User: The target is the plasmid stabilization system protein from Gracilinema caldarium.

Target sequence: MNRDIVWSLDASDEFVEIILYITEHSGNNVARTIYEKIIKKIENLVDFPAIGRKVPELESVGNTEYYEIIESPWRIIYRYTENEVYIVSIIDGRRNIEEILYKKIIKGKIW

Starting nanobody, numbered sequentially along the chain: QVQLQESGGGLVQPGGSLRLSCAASGTTLRSPAIGWYRQAPGKERELVASILRYGLKIYAESVEGRFTISRDNVKNTLYLQMNSLKPEDTAMYYCRDFRTASWGQGTQVTVSS

Predicted starting complex, target first:
Amino acid sequence: MNRDIVWSLDASDEFVEIILYITEHSGNNVARTIYEKIIKKIENLVDFPAIGRKVPELESVGNTEYYEIIESPWRIIYRYTENEVYIVSIIDGRRNIEEILYKKIIKGKIW
Amino acid sequence: QVQLQESGGGLVQPGGSLRLSCAASGTTLRSPAIGWYRQAPGKERELVASILRYGLKIYAESVEGRFTISRDNVKNTLYLQMNSLKPEDTAMYYCRDFRTASWGQGTQVTVSS
């Protein structure tokens, strides 16, 4: 069964920022490689949405509906239904993830 | 659901040019990228060029300097200008919007003498 991929505005902007940063600091070839790796991992969720793990920082506060896959150092946070994979955020795992996620909860972007 | 229709392919001699078009229907909101992929016989699909939100462009190394991706937001149309075409550019070309996992029928580009 094919699922649609739905990108939140946050995830869309975060992806662009990641690729722009890599382009500026590491060049177009590296940026293309990272672009393709992230996209391929997200596409795999269409058929295998349960392959990710529960997000530990959200699970610790009782939220078990969000999953993550990792293209190091980036954590790709998502949820899914029978018909959709919803890409919530793409976050550099070296940053303070708890603060970032809690800000999203406060703004109603994650629940 | 987003629907994409590719056009502009054809037969061209080495060194020639083609311009591919991709007409999009449906909303374009929330997509981080739209781009062109190609698939040669017996090979996997590969990225050719992508344009991200706010205009960042990414090209495959094999086409950089020869191909130009562009987007007309008024017409909601993606273009691929292909110059200095080579036999190895022969492939079925697809446009892709990351709001969908589906692929269209594509448009064939054949470069031969």
């Amino acid at each position: 069964m094919n699922r649609d991929i739905v990108w939140s505005l946050d995830a869309s902007d975060e992806f662009v920022e990641i690729i722009l940063y890599i382009t500026e600091h590491s060049g177009n070839n590296v940026a293309r490689t990272i672009y393709e790796k992230i996209i391929k991992k997200i596409e795999n969720l269409v058929d295998f949405p349960a392959i990710g793990r529960k997000v530990p920082e959200l699970e610790s506060v009782g939220n078990t509906e969000y999953y993550e896959i990792i293209e190091s150092p980036w954590r790709i946070i998502y949820r899914y239904t029978e018909n959709e994979v919803y890409i919530v955020s793409i976050i550099d795992g070296r940053r303070n993830i708890e603060e970032i996620l809690y800000k999203k909860i406060i703004k109603g972007k994650i629940w | 659901q987003v629907q994409l229709q590719e056009s502009g392919g054809g037969l061209v001699q080495p060194g020639g040019s083609l311009r591919l078009s991709c007409a999009a229907s449906g909303t374009t909101l929330r997509s981080p990228a739209i781009g062109w992929y190609r698939q040669a016989p017996g090979k996997e699909r590969e990225l050719v060029a992508s344009i991200l939100r706010y205009g960042l462009k990414i090209y495959a190394e094999s086409v950089e300097g020869r191909f130009t991706i562009s987007r007309d937001n008024v017409k909601n149309t993606l273009y691929l200008q292909m110059n200095s075409l080579k036999p190895e550019d022969t492939a079925m070309y697809y446009c892709r919007d990351f709001r969908t996992a589906s692929w269209g029928q594509g448009t064939q580009v054949t470069v031969s003498s």

Advisor: All structures and changes in binding described here are computed predictions, not measurements.

User: Does P32I confer improved recognition of the target?

Advisor: No, predicted recognition worsens. The binder's Pro32, in CDR1, rests against the target's Trp7, Ser12 and Phe15. With isoleucine there, the nanobody cannot be placed reliably. Proline's compact ring may fit this spot, or hold the loop in shape, better than a branched side chain.

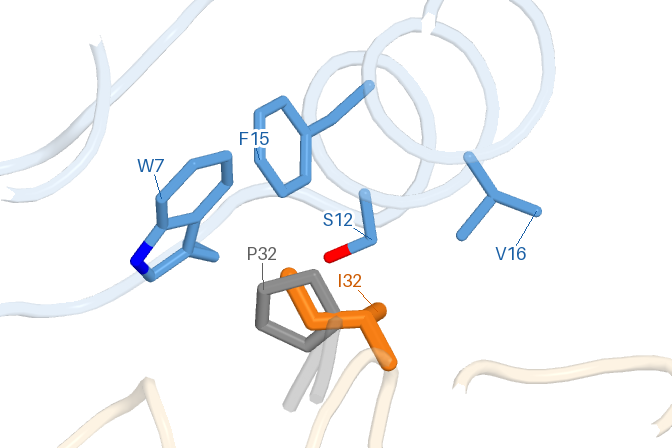
P32I beside Trp7, Ser12, Phe15 and Val16, with the old side chain gray, the new one orange and target residues blue. Throughout, dashed lines are the polar contacts of just the one model drawn; the description keeps to bonds found in a majority of the models.

User: If we make L52A, do we lose affinity?

Advisor: Yes, predicted affinity falls. Leu52 in CDR2 covers a hydrophobic patch formed by the target's Val16, Ile19 and Tyr35. Alanine is probably too short to fill that space, and the variant has no dependable binding orientation.

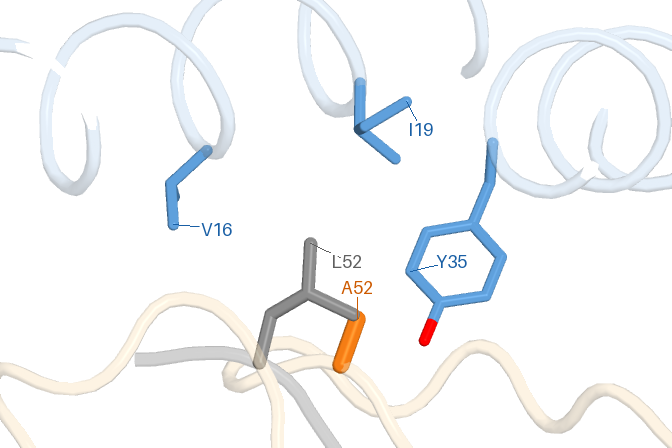
L52A with the target's Val16, Ile19 and Tyr35.

User: Choose one label for R30A/R96A: beneficial, detrimental, or neutral.

Advisor: Detrimental, by prediction. Arg30 in CDR1 lies against the target's Leu9, and Arg96 in CDR3 forms a salt bridge with its Glu43. With both shortened, the modelled complex becomes uncertain. Losing the charge pair is a plausible cause, but the two substitutions cannot be separated.

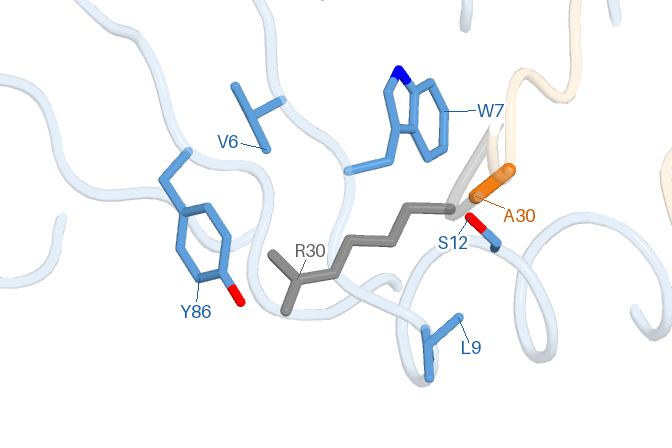
R30A near the target's Trp7, Leu9 and Ser12.

User: What is your verdict on K57T/F98D/R99F: a help, a hindrance, or neither?

Advisor: A large predicted help, and this variant becomes the parent sequence. In CDR3, Phe98 originally contacts the target's Tyr35 and Ile39 and makes a backbone hydrogen bond to Trp7. Asp98 keeps the first two contacts and adds a hydrogen bond to Tyr35. Where Arg99 only grazes the target's Asp4 and Ile5, Phe99 takes over the Trp7 backbone bond and nestles against Trp7, Ser12 and Phe15. Position 57 in CDR2 just brushes the target's Asn28 either way.

Elsewhere, the binder's Tyr54, Leu56 and Glu61 gain contacts with Val16, Thr23 and Asn29, respectively. Tyr54 loses its hydrogen bond to Asp13, Pro32 leaves Trp7, and Ala101 leaves Val46. Bringing a ring to the target's aromatic patch may well matter, though no single substitution can be credited.

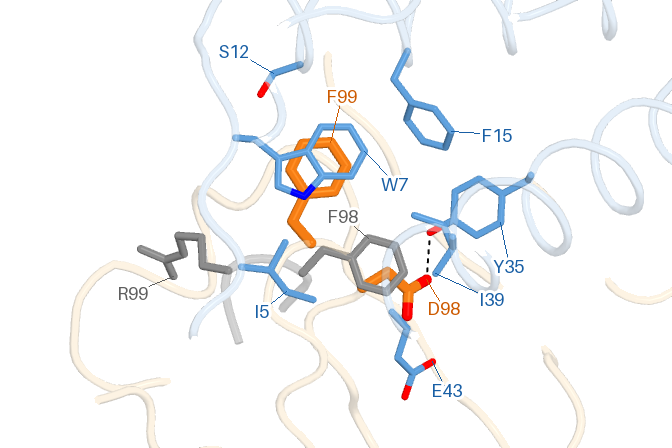
F98D and R99F among the target's Trp7, Ser12, Phe15, Tyr35 and Ile39.

User: If the parent sequence acquires A33W, which direction would binding move?

Advisor: Sharply downward, according to the prediction. Ala33 in CDR1 sits against the target's Tyr35, and no convincing arrangement emerges with tryptophan. A space that suits a methyl group probably cannot take a double ring.

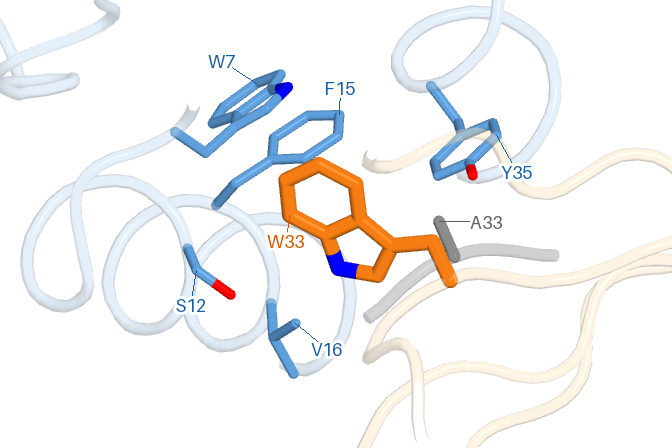
A33W with the target's Trp7, Phe15 and Tyr35.

User: Does L52R/Y59R/F99W improve recognition?

Advisor: No, predicted recognition is far worse, and the binder's position is unresolved. Arg52 puts a charge where leucine meets the target's hydrophobic Val16, Ile19 and Tyr35. Trp99 enlarges the ring that fits against Trp7 and Phe15. Either could be disruptive. Tyr59 in CDR2 bonds to the target's Asn28 and Arg32 through backbone, so the effect of replacing its side chain is harder to judge.

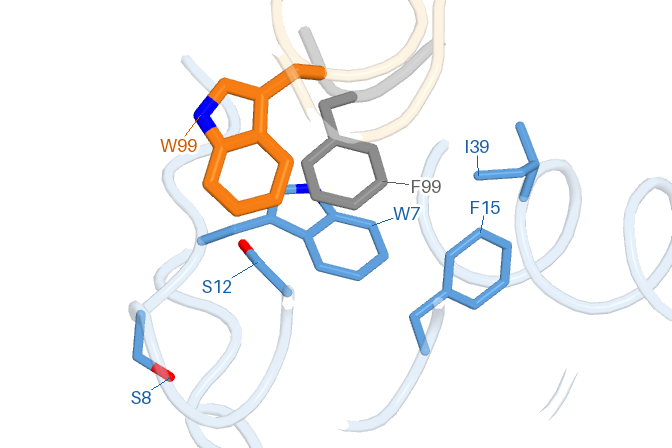
F99W laid onto the parent's pose, near the target's Trp7, Ser12, Phe15 and Ile39.

User: Do we lose affinity with L56T/D98N/T100I?

Advisor: Yes, predicted affinity falls steeply, with no trustworthy model of the complex. Leu56 in CDR2 spans the target's Ile19, Leu20 and Thr23, which the shorter, more polar threonine may cover poorly. Asn98 removes the charge from the group bonded to the target's Tyr35, while Thr100 in CDR3 hardly reaches Ile5 to begin with. This variant alone cannot apportion the loss.

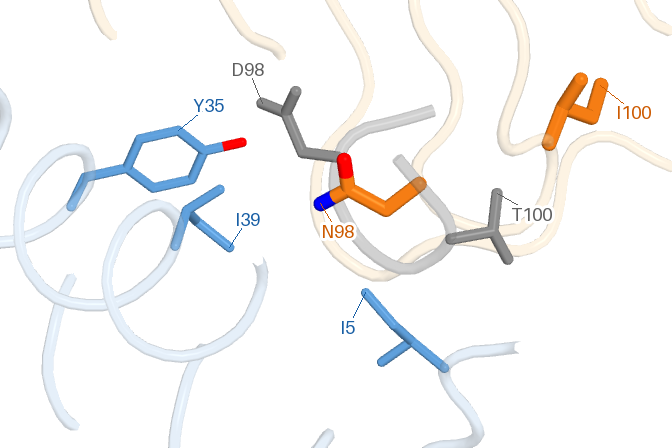
D98N and T100I laid onto the parent's pose, with the target's Ile5, Tyr35 and Ile39.

User: Is S50L/D98G/F99Y beneficial, detrimental, or neutral?

Advisor: Strongly detrimental in the prediction, which finds no clear docking position. Ser50 in CDR2 and Asp98 both hydrogen-bond to the target's Tyr35, and neither leucine nor glycine has a side chain able to do so. Tyr99 also adds a hydroxyl to a ring lying against the target's Trp7 and Phe15. Any of these could contribute.

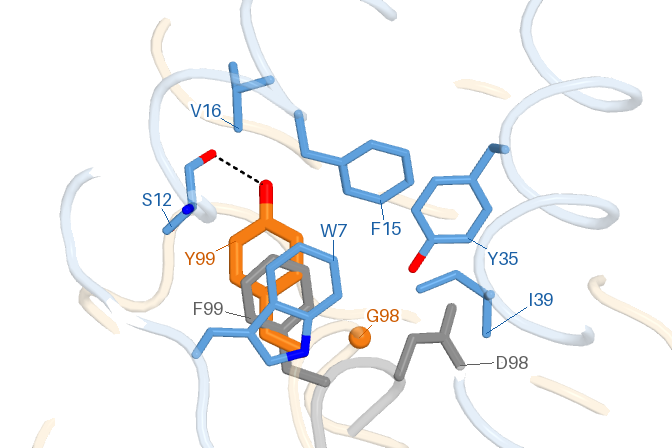
F99Y and D98G with the target's Trp7, Phe15, Tyr35 and Ile39.

User: Would you call Y54N a help, a hindrance, or neither?

Advisor: A predicted help, so it joins the parent sequence. Tyrosine and asparagine at this CDR2 position both touch the target's Val16, so the large ring seems unnecessary. The binder's Ile58 loses contact with Ile19, and its Glu61 with Asn29. These contacts do not explain the gain.

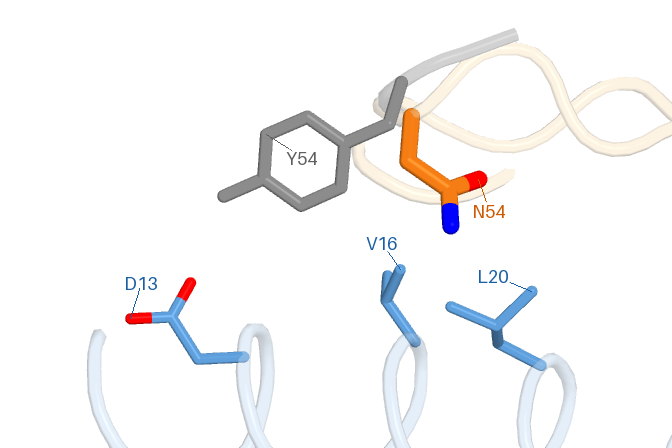
Y54N beside the target's Asp13, Val16 and Leu20.

User: Suppose the parent sequence acquires R53L/I58V. Which way does binding go?

Advisor: Downward, the prediction suggests. In CDR2, Arg53 forms a salt bridge with the target's Asp13, whereas Leu53 finds no lasting partner. Ile58 contacts the target's Ala31 and Arg32, and the smaller Val58 meets Arg32 and Tyr35 instead. The missing salt bridge is a likely cost, though valine may share the blame.

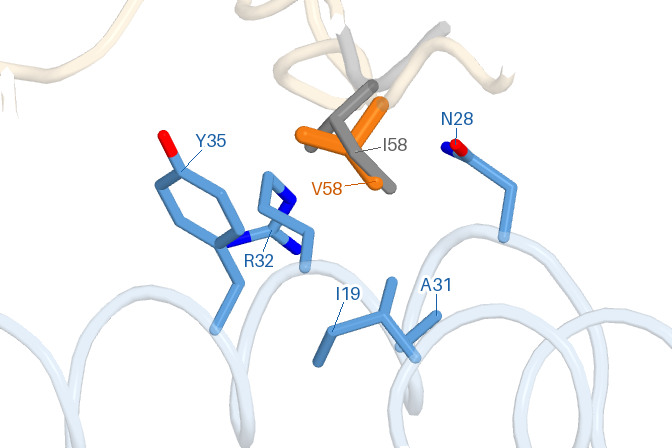
I58V with the target's Ala31, Arg32 and Tyr35.

User: Does S50D/I58N/D98E give better recognition of the target?

Advisor: No, predicted recognition drops sharply, and where the binder sits is unclear. Asp50 introduces a charge beside the target's Tyr35, and Glu98 lengthens the acidic side chain already bonded to it, possibly crowding two negative charges together. Asn58 also replaces a hydrophobic contact with the target's Ala31 and Arg32 with a polar group.

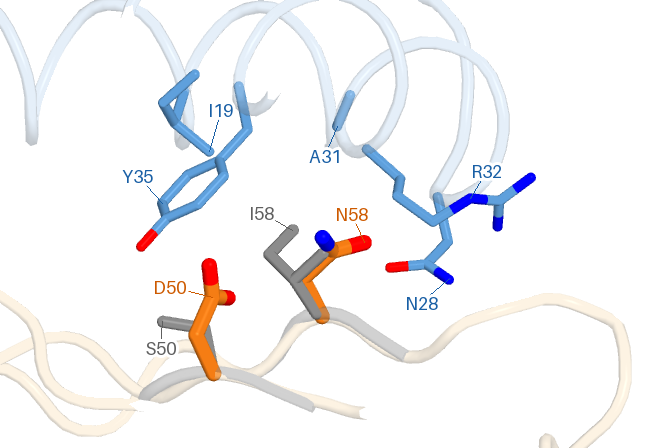
I58N and S50D laid onto the parent's pose, near the target's Ala31, Arg32 and Tyr35.

User: If we make T100I alone, do we lose affinity?

Advisor: No, predicted affinity is about the same, and the parent sequence keeps threonine. Both side chains only skim the target's Ile5, so added hydrophobicity seems to have little to act on. This suggests that the earlier L56T/D98N/T100I loss owes more to the other two substitutions.

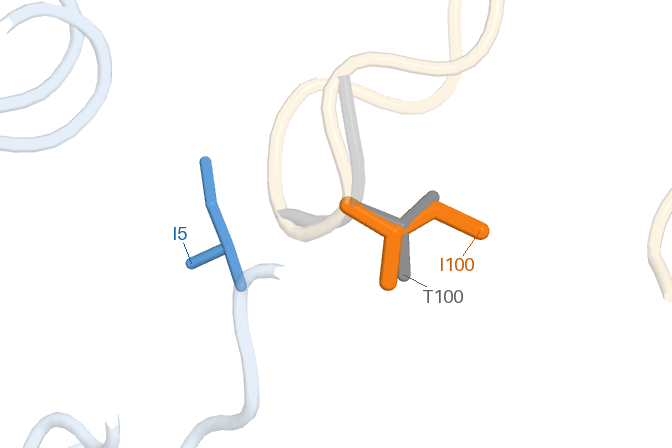
T100I next to the target's Ile5.

User: Which label fits T100W: beneficial, detrimental, or neutral?

Advisor: Detrimental, by a wide predicted margin. Tryptophan, like threonine, makes only glancing contact with the target's Ile5. The binder's Ile58 regains Ile19, while Phe99 loses a contact it has with Ile39 in the current parent. Since isoleucine is tolerated, the bulkier ring may disturb CDR3, but such small contact changes hardly account for the drop.

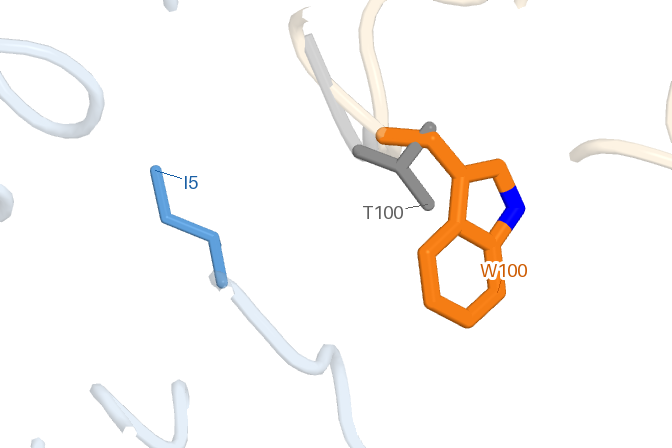
T100W next to the target's Ile5.

User: And your verdict on S50Y/F99W: help, hindrance, or neither?

Advisor: A major predicted hindrance. Tyr50 still touches the target's Tyr35 but lacks serine's hydrogen bond. Trp99 contacts only Ile5, giving up phenylalanine's backbone bond to Trp7 and its packing against Trp7, Ser12, Phe15 and Ile39.

The binder's Pro32 picks up Trp7 and Phe15, and Arg53 bonds to Ser12, but Leu52 loses Tyr35 and Leu56 loses Ile19. The two larger rings together appear to unsettle both CDR2 and CDR3.

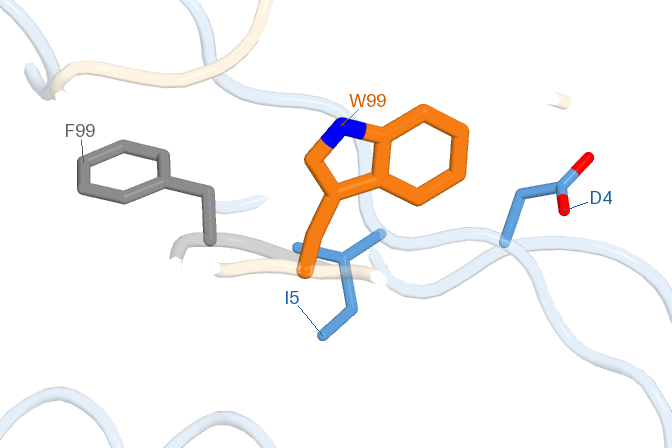
F99W near the target's Asp4 and Ile5, with the parent laid onto the variant's pose.

User: Where would binding move if the parent sequence acquired I58L/A101L?

Advisor: Upward, in the prediction, and both substitutions are carried forward. Leu58 keeps isoleucine's contacts with the target's Ala31 and Arg32 and also reaches Ile19 and Tyr35. In CDR3, Leu101 settles against the target's Ile5 and Glu43, which alanine scarcely reaches. The broader packing may outweigh two losses: Ser50's hydrogen bond to Tyr35 and Phe99's contact with Ile39. Which leucine matters more is unknown.

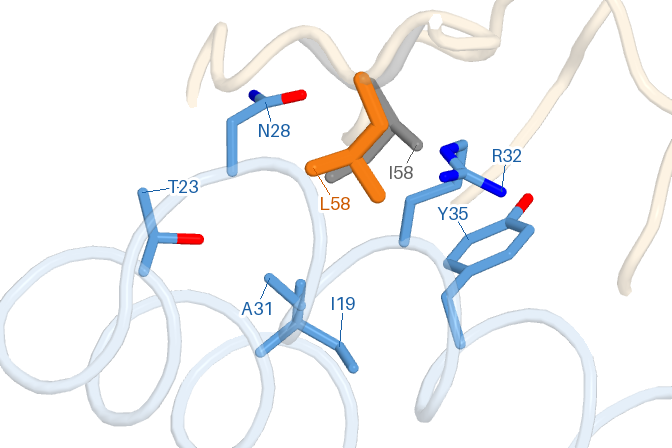
I58L among the target's Ile19, Ala31, Arg32 and Tyr35.

User: Does T57R/D98T confer improved recognition?

Advisor: No, predicted recognition is much worse. In this parent, Thr57 makes a backbone hydrogen bond to the target's Asn28, which Arg57 merely brushes. Thr98 keeps aspartate's contact with Ile39 but loses Tyr35 entirely, and it takes the Trp7 backbone bond away from Phe99.

The binder's Leu58 also leaves Ala31 and Arg32. New contacts from Arg30 to Ser12, and from Pro32 to Trp7 and Phe15, apparently do not compensate. The CDR3 backbone bond is back at position 98, as in the starting design, hinting that Asp98 helps position the loop, though Arg57 may also contribute.

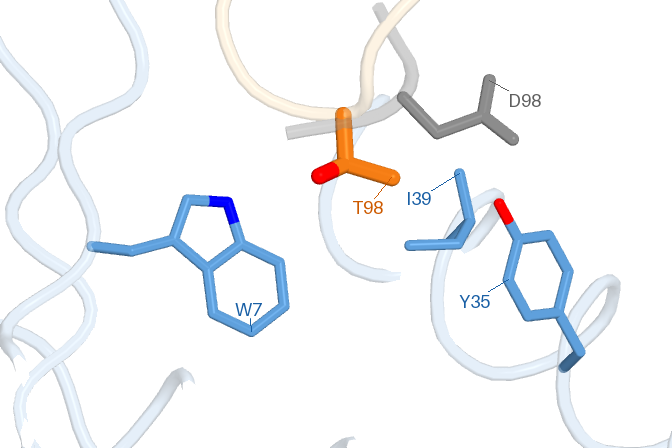
D98T with the target's Trp7, Tyr35 and Ile39.

User: Which design is best overall, and what does this target want from a binder?

Advisor: The best carries Y54N/K57T/I58L/F98D/R99F/A101L. It is predicted to bind far better than the starting nanobody, with a confidently modelled interface.

Its sequence: QVQLQESGGGLVQPGGSLRLSCAASGTTLRSPAIGWYRQAPGKERELVASILRNGLTLYAESVEGRFTISRDNVKNTLYLQMNSLKPEDTAMYYCRDDFTLSWGQGTQVTVSS

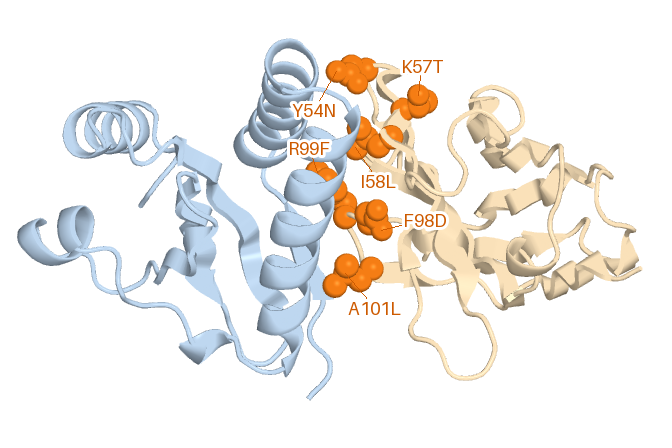
The whole final complex, with the target pale blue, the binder pale orange and side chains that differ from the start as orange spheres.

The predictions favor aliphatic side chains against the target's helices: leucines at binder positions 52, 56 and 58 cover Val16, Ile19, Leu20, Ala31 and Tyr35. Around the target's Tyr35, they favor small residues at 33 and 50 and a hydrogen-bonding aspartate at 98, with framework Leu47 alongside. Phenylalanine at 99 suits the target's Trp7 and Phe15, while Leu101 reaches Ile5 and Glu43.

The favored polar contacts are salt bridges from Arg53 and Arg96 to the target's Asp13 and Glu43, plus backbone bonds from positions 57, 59 and 99. Asparagine is preferred to tyrosine at 54, and proline to isoleucine at 32.

The predictions disfavor tryptophan at 33 or 100 and alanine at 52. With less certainty, because these substitutions come only in combinations, they also argue against larger side chains at 50 or 99, polar ones at 52, 56 or 58, and replacing Asp98 or either salt-bridging arginine.